# Designing a nanobody against a 4'-phosphopantetheinyl transferase domain

The target is a 4'-phosphopantetheinyl transferase domain-containing protein from Bacillota.

Target sequence: MKLYTINTEPLRILDIFETRIKELPEVRATKARGYRLAKDRALSLGAGLLLNQALRESGIDPVTAEFDATEGKKPRLTKHPDFHFSISHSEAFAILGVGDAPVGVDIEKISPVPLDIARQYFFKGEYTYLMALPEAQRTLGFYRLWTLKESFMKAVGLGFQLPLNQFEIIMTAPIQVKQQVNRHDYAFTEYQTLPDYCISSCEQL

Starting nanobody, numbered sequentially along the chain: QVQLVESGGGLVQAGGSLRLSCAASGFNFIFARMYWYRQAPGKEREWVAAIGALSGSTEYADSVKGRFTISRDNAKNTVYLQMNSLKPEDTAVYYCYVFRDSDYWGQGTQVTVSA

Co-folded model of the target and the binder:
């Protein structure tokens, strides 16, 4: 699996946005222009630029690529079943994960969080893990669990909501998941490239 | 399947109030930043308000700041837009929106504000 990252802050500048959006197929350009906030436009454009880059590197023409974007389902390429991808963005950054098997990626900017959310929604063992951390590390631990859990959900990609308390991320080296959704095994990676963000990927083995 | 279903639109006189709801399903609602957009006839769709994941911070378009309040109920997987001091220029179809791996839009609910 390969992770692509783009800082979208420069894309918030209108002149840069109008120049770079011409690189997208018209359908994606229309999507990006549909956002009124400069931040949201830049994130949409950034994700589109990453997808174009990954498609070209895989020998797929972004202009002629055919997507099954059925509403409510994870988007996929209809003519390239081995090109698996996942998109996420948060604040200044967009990311794209690409692999030969199902993948999920998630990026979240770290910010203060009421940890009662983990008690209410996470698996019991995950909450116990958080409360065992030194207090100064609990917010980071929450966002690590959040991004790991989201990356797994995206990698599973079955178009249903899996309750967050129906599977458990095991915070070991390597990171593992205990789940009964399917018979597949999964590998996790955490990326330390952006200190104010948690970034996780999940790949079906 | 991701689904977003808006409700609560209708006809109201200027100065009145409405509360819109968006019921969400098919994704982990508590982790999602949720948005309200609107589209007046013949105009481009415009952002109205956003609420961050979890118990999330709120953001508003300048045109609605102080009059509209976005909120969420994570137990009900529902986001709300309380619209007070409505003006004729608030007349539009209001859409709930979320980004996951892709964009997902509701079908919208009509709000009409008469003079």
């Amino acid at each position: 699996m390969k992770l692509y990252t783009i800082n979208t802050e420069p894309l918030r500048i209108l002149d840069i946005f109008e120049t770079r959006i011409k690189e997208l197929p018209e359908v994606r350009a229309t999507k990006a222009r549909g956002y009124r906030l400069a931040k949201d436009r830049a994130l949409s454009l950034g994700a589109g630029l990453l997808l174009n880059q990954a498609l070209r590197e895989s020998g797929i023409d972004p202009v002629t690529a055919e997507f099954d974007a059925t509403e409510g389902k994870k988007p996929r390429l209809t003519k390239h079943p081995d090109f698996h991808f996942s998109i996420s963005h948060s604040e200044a950054f967009a990311i794209l994960g690409v692999g030969d098997a199902p993948v999920g990626v998630d990026i979240e900017k770290i910010s203060p969080v009421p940890l009662d959310i983990a008690r209410q929604y996470f698996f019991k063992g995950e909450y116990t893990y958080l409360m065992a951390l030194p207090e100064a590390q609990r917010t980071l631990g929450f966002y690590r669990l959040w991004t790991l859990k989201e990356s797994f959900m995206k990698a599973v990609g079955l178009g249903f909501q899996l309750p967050l308390n129906q599977f458990e991320i095991i915070m070991t080296a390597p990171i593992q998941v205990k789940q009964q959704v399917n018979r597949h095994d999964y590998a996790f990676t955490e990326y330390q490239t952006l200190p104010d963000y948690c970034i996780s990927s999940c790949e079906q083995l | 399947q991701v689904q977003l279903v808006e409700s609560g639109g209708g006809l109201v006189q200027a100065g009145g109030s409405l509360r819109l709801s968006c019921a969400a399903s098919g994704f982990n609602f508590i982790f999602a930043r949720m948005y309200w957009y609107r589209q007046a006839p013949g105009k481009e769709r415009e952002w109205v308000a956003a609420i961050g994941a979890l118990s999330g911070s709120t953001e508003y378009a300048d045109s609605v700041k102080g009059r509209f309040t976005i909120s969420r109920d994570n137990a009900k997987n529902t986001v709300y837009l309380q619209m007070n001091s409505l003006k004729p220029e608030d007349t539009a179809v209001y859409y709930c929106y979320v980004f996951r791996d892709s964009d997902y839009w509701g079908q919208g609910t009509q709000v009409t504000v008469s003079a």

All structures and binding changes here come from computer predictions, not from measurements.

1. The first candidate combines L54F and Y104F. In the binder's CDR2 loop, L54 rests against target V113, I117, F142 and W146, while Y104 in CDR3 touches target E71 and G72. The pair is predicted to be tolerated, and the starting design remains the running best. F54 keeps the same partners and F104 keeps only G72. The greasy patch around W146 apparently accepts a ring without rewarding it.

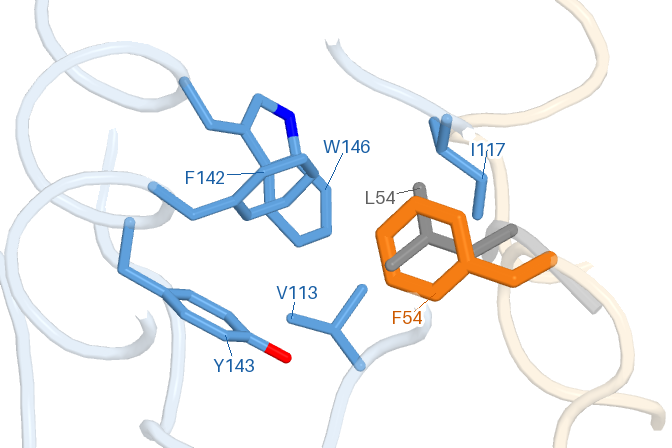
L54F beside target I117, F142 and W146, with the old side chain gray, the new one orange and target residues blue. Here and below, any dashes link polar atoms that lie close in one sampled model; the text counts only contacts that most of the models share.

2. Next come G26N, in CDR1, and L54V. G26 only grazes target F160 and Q161, whereas L54 lies on the hydrophobic patch. Computed binding holds steady, and neither replacement is kept. N26 stays peripheral, and V54 loses F142 but retains V113, I117 and W146. Position 54 seems to accommodate hydrophobic side chains of several sizes.

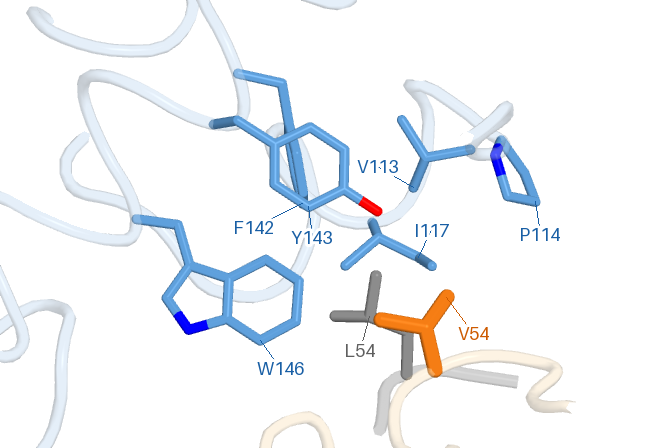
L54V with target V113, I117, F142 and W146.

3. D101E lengthens an acidic CDR3 residue that lies against target K74 and K154. It is predicted to be tolerated, leaving the running best unchanged. E101 keeps both lysines and reaches a target strand, hydrogen bonding to S86 and the backbone of I87. The added bonds bring no evident gain here.

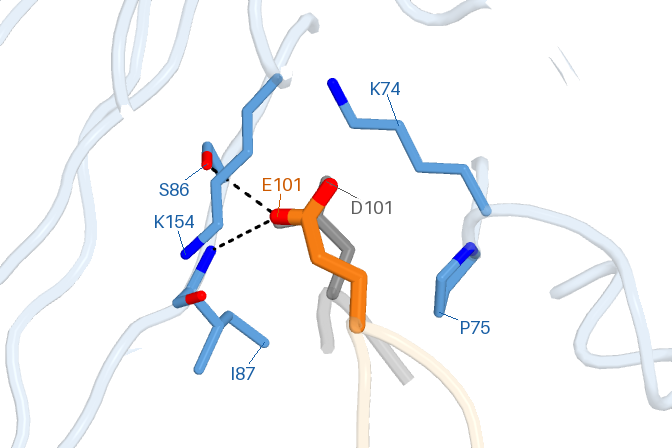
D101E among target K74, S86, I87 and K154.

4. D103F replaces a CDR3 aspartate that forms a salt bridge with target K31 and a hydrogen bond with target Y35. Computed binding goes down sharply, and the candidate is dropped. No reliable bound arrangement emerges. A bulky nonpolar ring can supply neither interaction and probably fits this polar spot poorly.

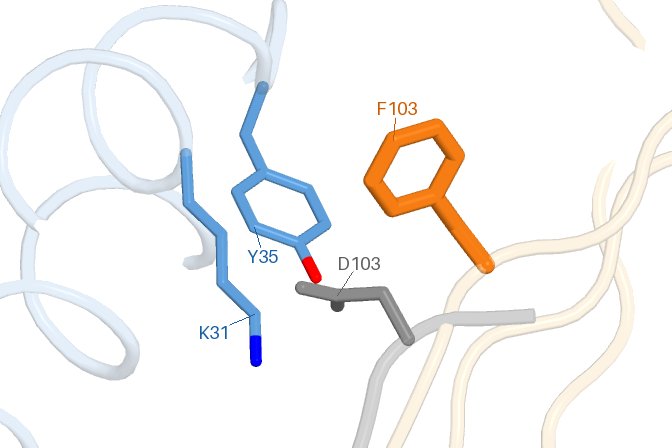
D103F next to target K31 and Y35.

5. In CDR3, R100N removes the arginine that pairs with target E150. The candidate is predicted to bind about as tightly as the running best, which stays. N100 leans on target F160 instead. The salt bridge appears dispensable, or else the new packing offsets its loss.

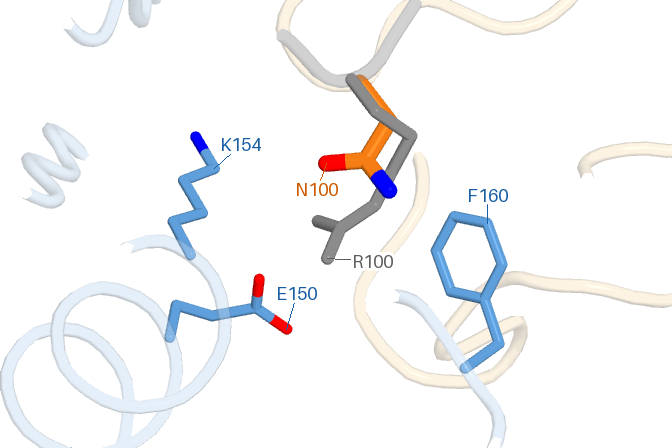
R100N near target E150, K154 and F160.

6. I30V trims a CDR1 residue that sits against Y121 on a target helix. Computed binding barely moves, so I30 stays. V30 still meets Y121, while the neighboring binder F31 trades target E150 for I117 and F142. Valine shares isoleucine's branched, hydrophobic shape, which likely explains the easy fit.

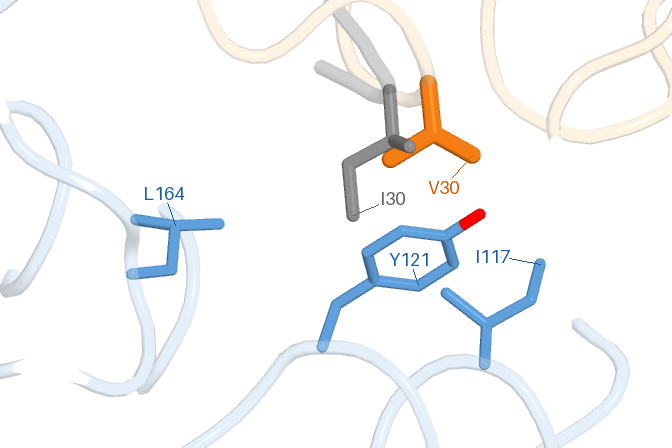
I30V with target I117, Y121 and L164.

7. This candidate pairs F31V with Y104N. F31 nestles among target F122, W146, E150 and L164, and Y104 contacts the target loop at E71 and G72. Together the replacements are predicted to be severely damaging and are discarded. The binder's placement becomes uncertain. Losing a large ring from an aromatic pocket is a plausible cause, but the two effects cannot be separated.

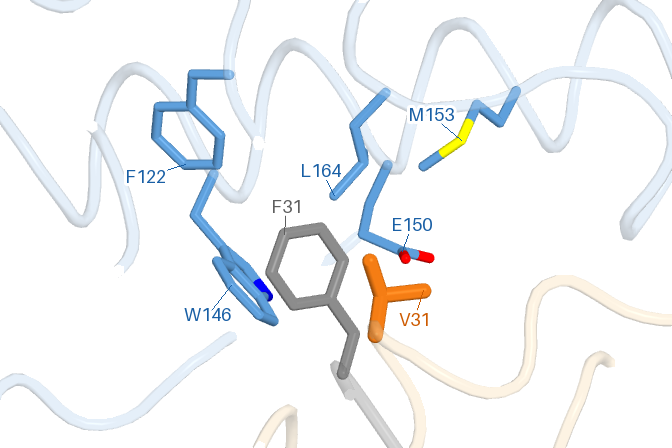
F31V among target F122, W146, E150 and L164.

8. I30F puts an aromatic ring where isoleucine meets target Y121. The candidate is predicted to bind far more weakly and is set aside. With no dependable pose, the reason is conjecture, but the tolerance for valine suggests a snug site that suits compact branched residues.

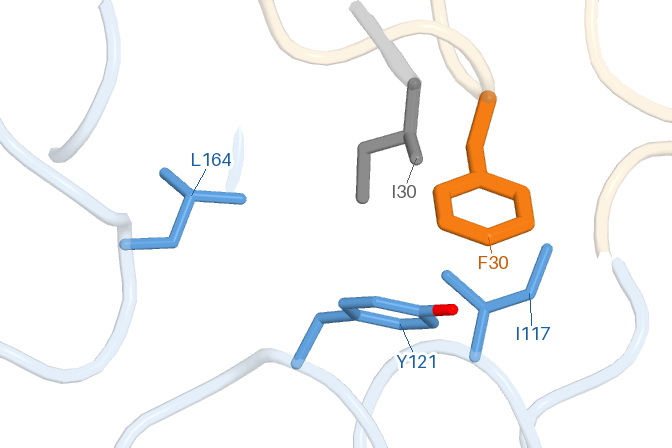
I30F beside target I117, Y121 and L164.

9. G26N is now joined by Y97I. G26 skims target F160 and Q161, and Y97 in CDR3 both packs against and hydrogen bonds to target Y35. Computed binding is essentially unchanged, as is the running best. I97 has no lasting partner, N26 just brushes Q161, and binder D103 loses its salt bridge to target K31. New hydrogen bonds from binder N28 to the backbone of target F160 and L162 may compensate.

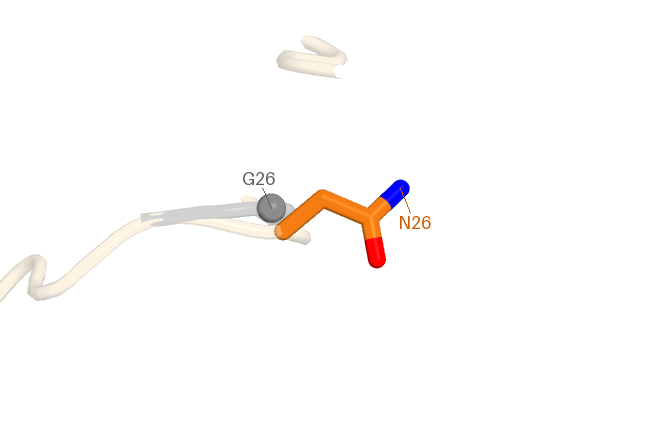
G26N, with the old binder overlaid on the new pose and no target residue near enough to draw.

10. A53G removes the CDR2 methyl group that touches target W146. Computed binding goes down, so alanine stays. G53 makes no consistent contact. Candidate 1 also lost the contact between A53 and W146 without apparent cost, so glycine's extra flexibility may be part of the problem.

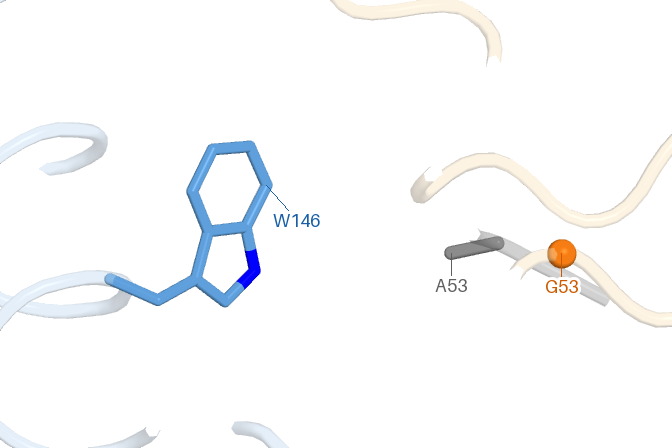
A53G facing target W146.

11. Y104F, this time alone, takes the hydroxyl off the tyrosine lying along target E71 and G72. The replacement is predicted to be tolerated but is not adopted. F104 touches only G72, suggesting that the hydroxyl and the E71 contact contribute little.

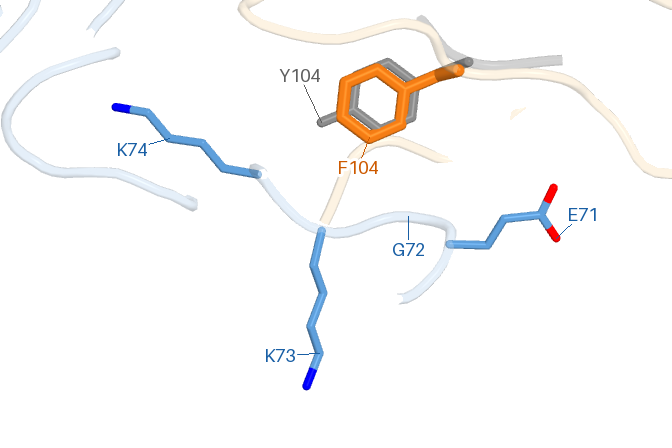
Y104F along target residues E71 to K74.

12. Y104K places a positive charge at that same spot by target E71 and G72. Computed binding stays level, and the running best stands. K104 forms a salt bridge with E71, while binder Y97 loses its hydrogen bond to target Y35 and binder F99 gains packing there. These changes may cancel, and salt bridges on exposed loops often add little.

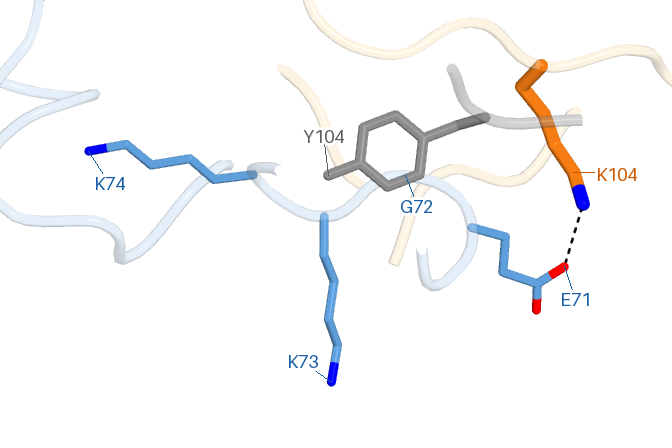
Y104K along target residues E71 to K74.

13. I30S comes with S102T. I30 rests on target Y121, and S102 in CDR3 hardly reaches target P75. The pair is predicted to be highly damaging and is rejected. No trustworthy complex results. A small polar serine could fail to cover Y121, though the threonine may share responsibility.

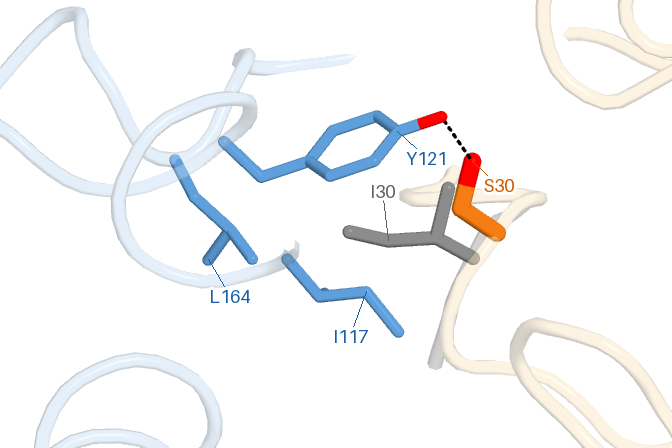
I30S near target I117, Y121 and L164.

14. F27Q changes a CDR1 phenylalanine that has no persistent contact with the target. The replacement is predicted to be advantageous, and this candidate becomes the running best. Q27 itself only brushes target F160 and P163. Elsewhere, binder R33 gains a salt bridge to target D40, binder F31 reaches target I117, and binder Y35 meets target Y35, while a few other contacts disappear. The benefit is probably indirect, perhaps from CDR1 settling differently.

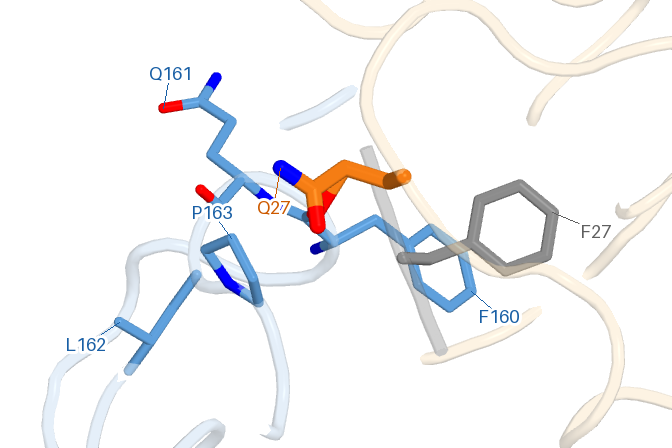
F27Q near target F160 to P163, with the old binder overlaid on the new pose.

15. R100N and D101E are now made together on the Q27 design. Here R100 pairs with target E150 and touches F160, while D101 lies against target K154. The candidate is predicted to bind more tightly and takes over as the running best. N100 hydrogen bonds to E150 and keeps F160. E101 packs against K74 and K154 and hydrogen bonds to S86 and the I87 backbone. Each replacement was neutral alone on the starting design, so the gain may depend on their pairing, on Q27, or both.

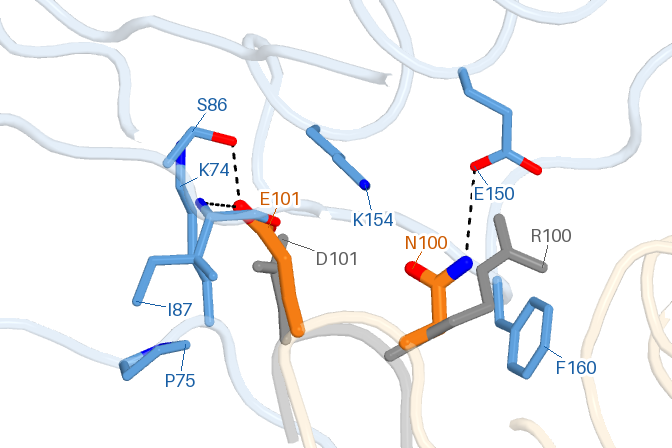
R100N and D101E with target K74, S86, I87, E150, K154 and F160.

16. E59K reverses the charge of a CDR2 residue that touches target L37. This is predicted to be damaging, and E59 is retained. K59 still touches L37, so the contacts offer no explanation. Repulsion from the target's nearby R36 and K39 is one possibility.

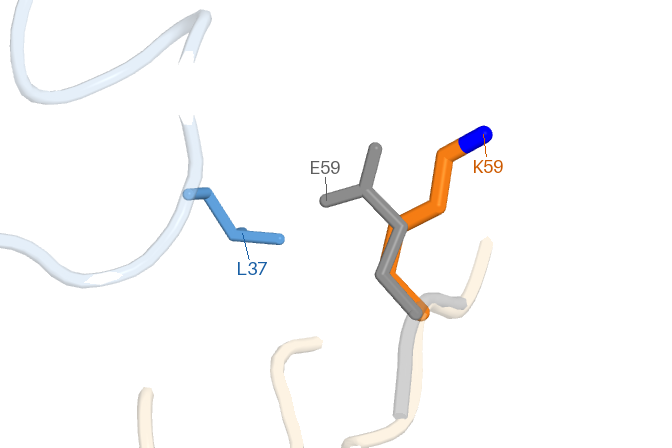
E59K against target L37.

17. I30L is combined with Y104D. In the running best, I30 contacts target Y121, and Y104 lies on target G72 and F160. Computed binding goes down, and both replacements are left behind. The binder shifts: L30 touches I117 and W146 as well as Y121, D104 scarcely reaches G72, and binder N28 loses target L164. Either leucine's different branching or the loss of the tyrosine ring could be responsible.

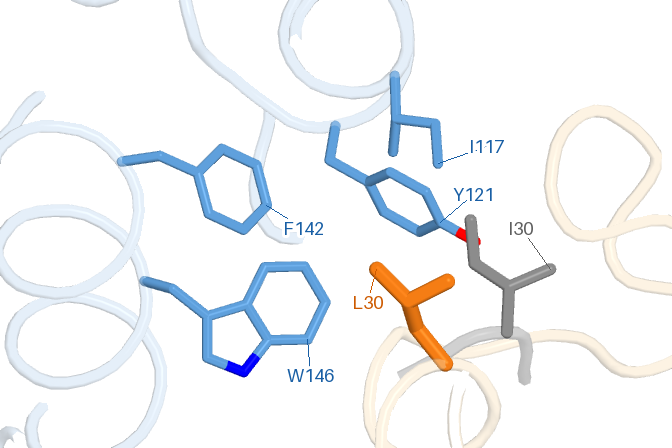
I30L among target I117, Y121, F142 and W146.

The best design overall is candidate 15, which carries F27Q, R100N and D101E. Its modelled interface is confident, and it is predicted to bind much more tightly than the starting nanobody.

Final sequence: QVQLVESGGGLVQAGGSLRLSCAASGQNFIFARMYWYRQAPGKEREWVAAIGALSGSTEYADSVKGRFTISRDNAKNTVYLQMNSLKPEDTAVYYCYVFNESDYWGQGTQVTVSA

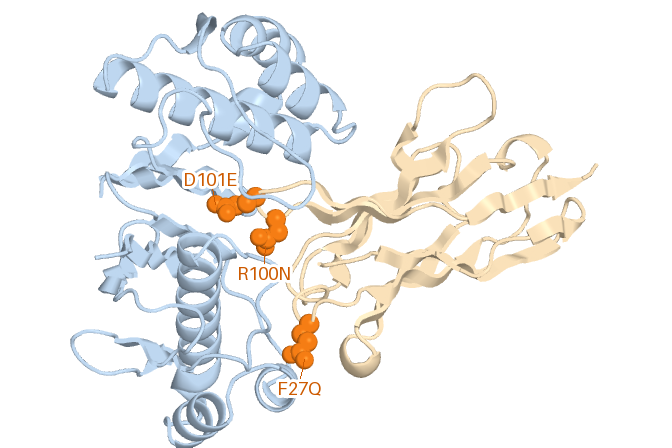
The final complex, with the target pale blue, the binder pale orange and side chains that differ from the start as orange spheres.

The predictions favor a binder that covers the target's hydrophobic patch around I117, Y121, F122, F142 and W146. That means isoleucine or valine at binder position 30, alanine at 53 and a hydrophobic residue of fairly flexible size at 54. The ring at 31 looks central, although it was never replaced alone. At 27, glutamine is preferred to phenylalanine.

On the polar side, the predictions favor N100 and E101 together, bonding to target E150, S86 and I87, with D103 beside target K31 and glutamate at 59. Position 104 is more forgiving, accepting tyrosine, phenylalanine or lysine on the starting design.

The modelled results argue against phenylalanine at 30 or 103, glycine at 53 and lysine at 59. The pairs F31V with Y104N, I30S with S102T, and I30L with Y104D are also disfavored, though no single member can be blamed.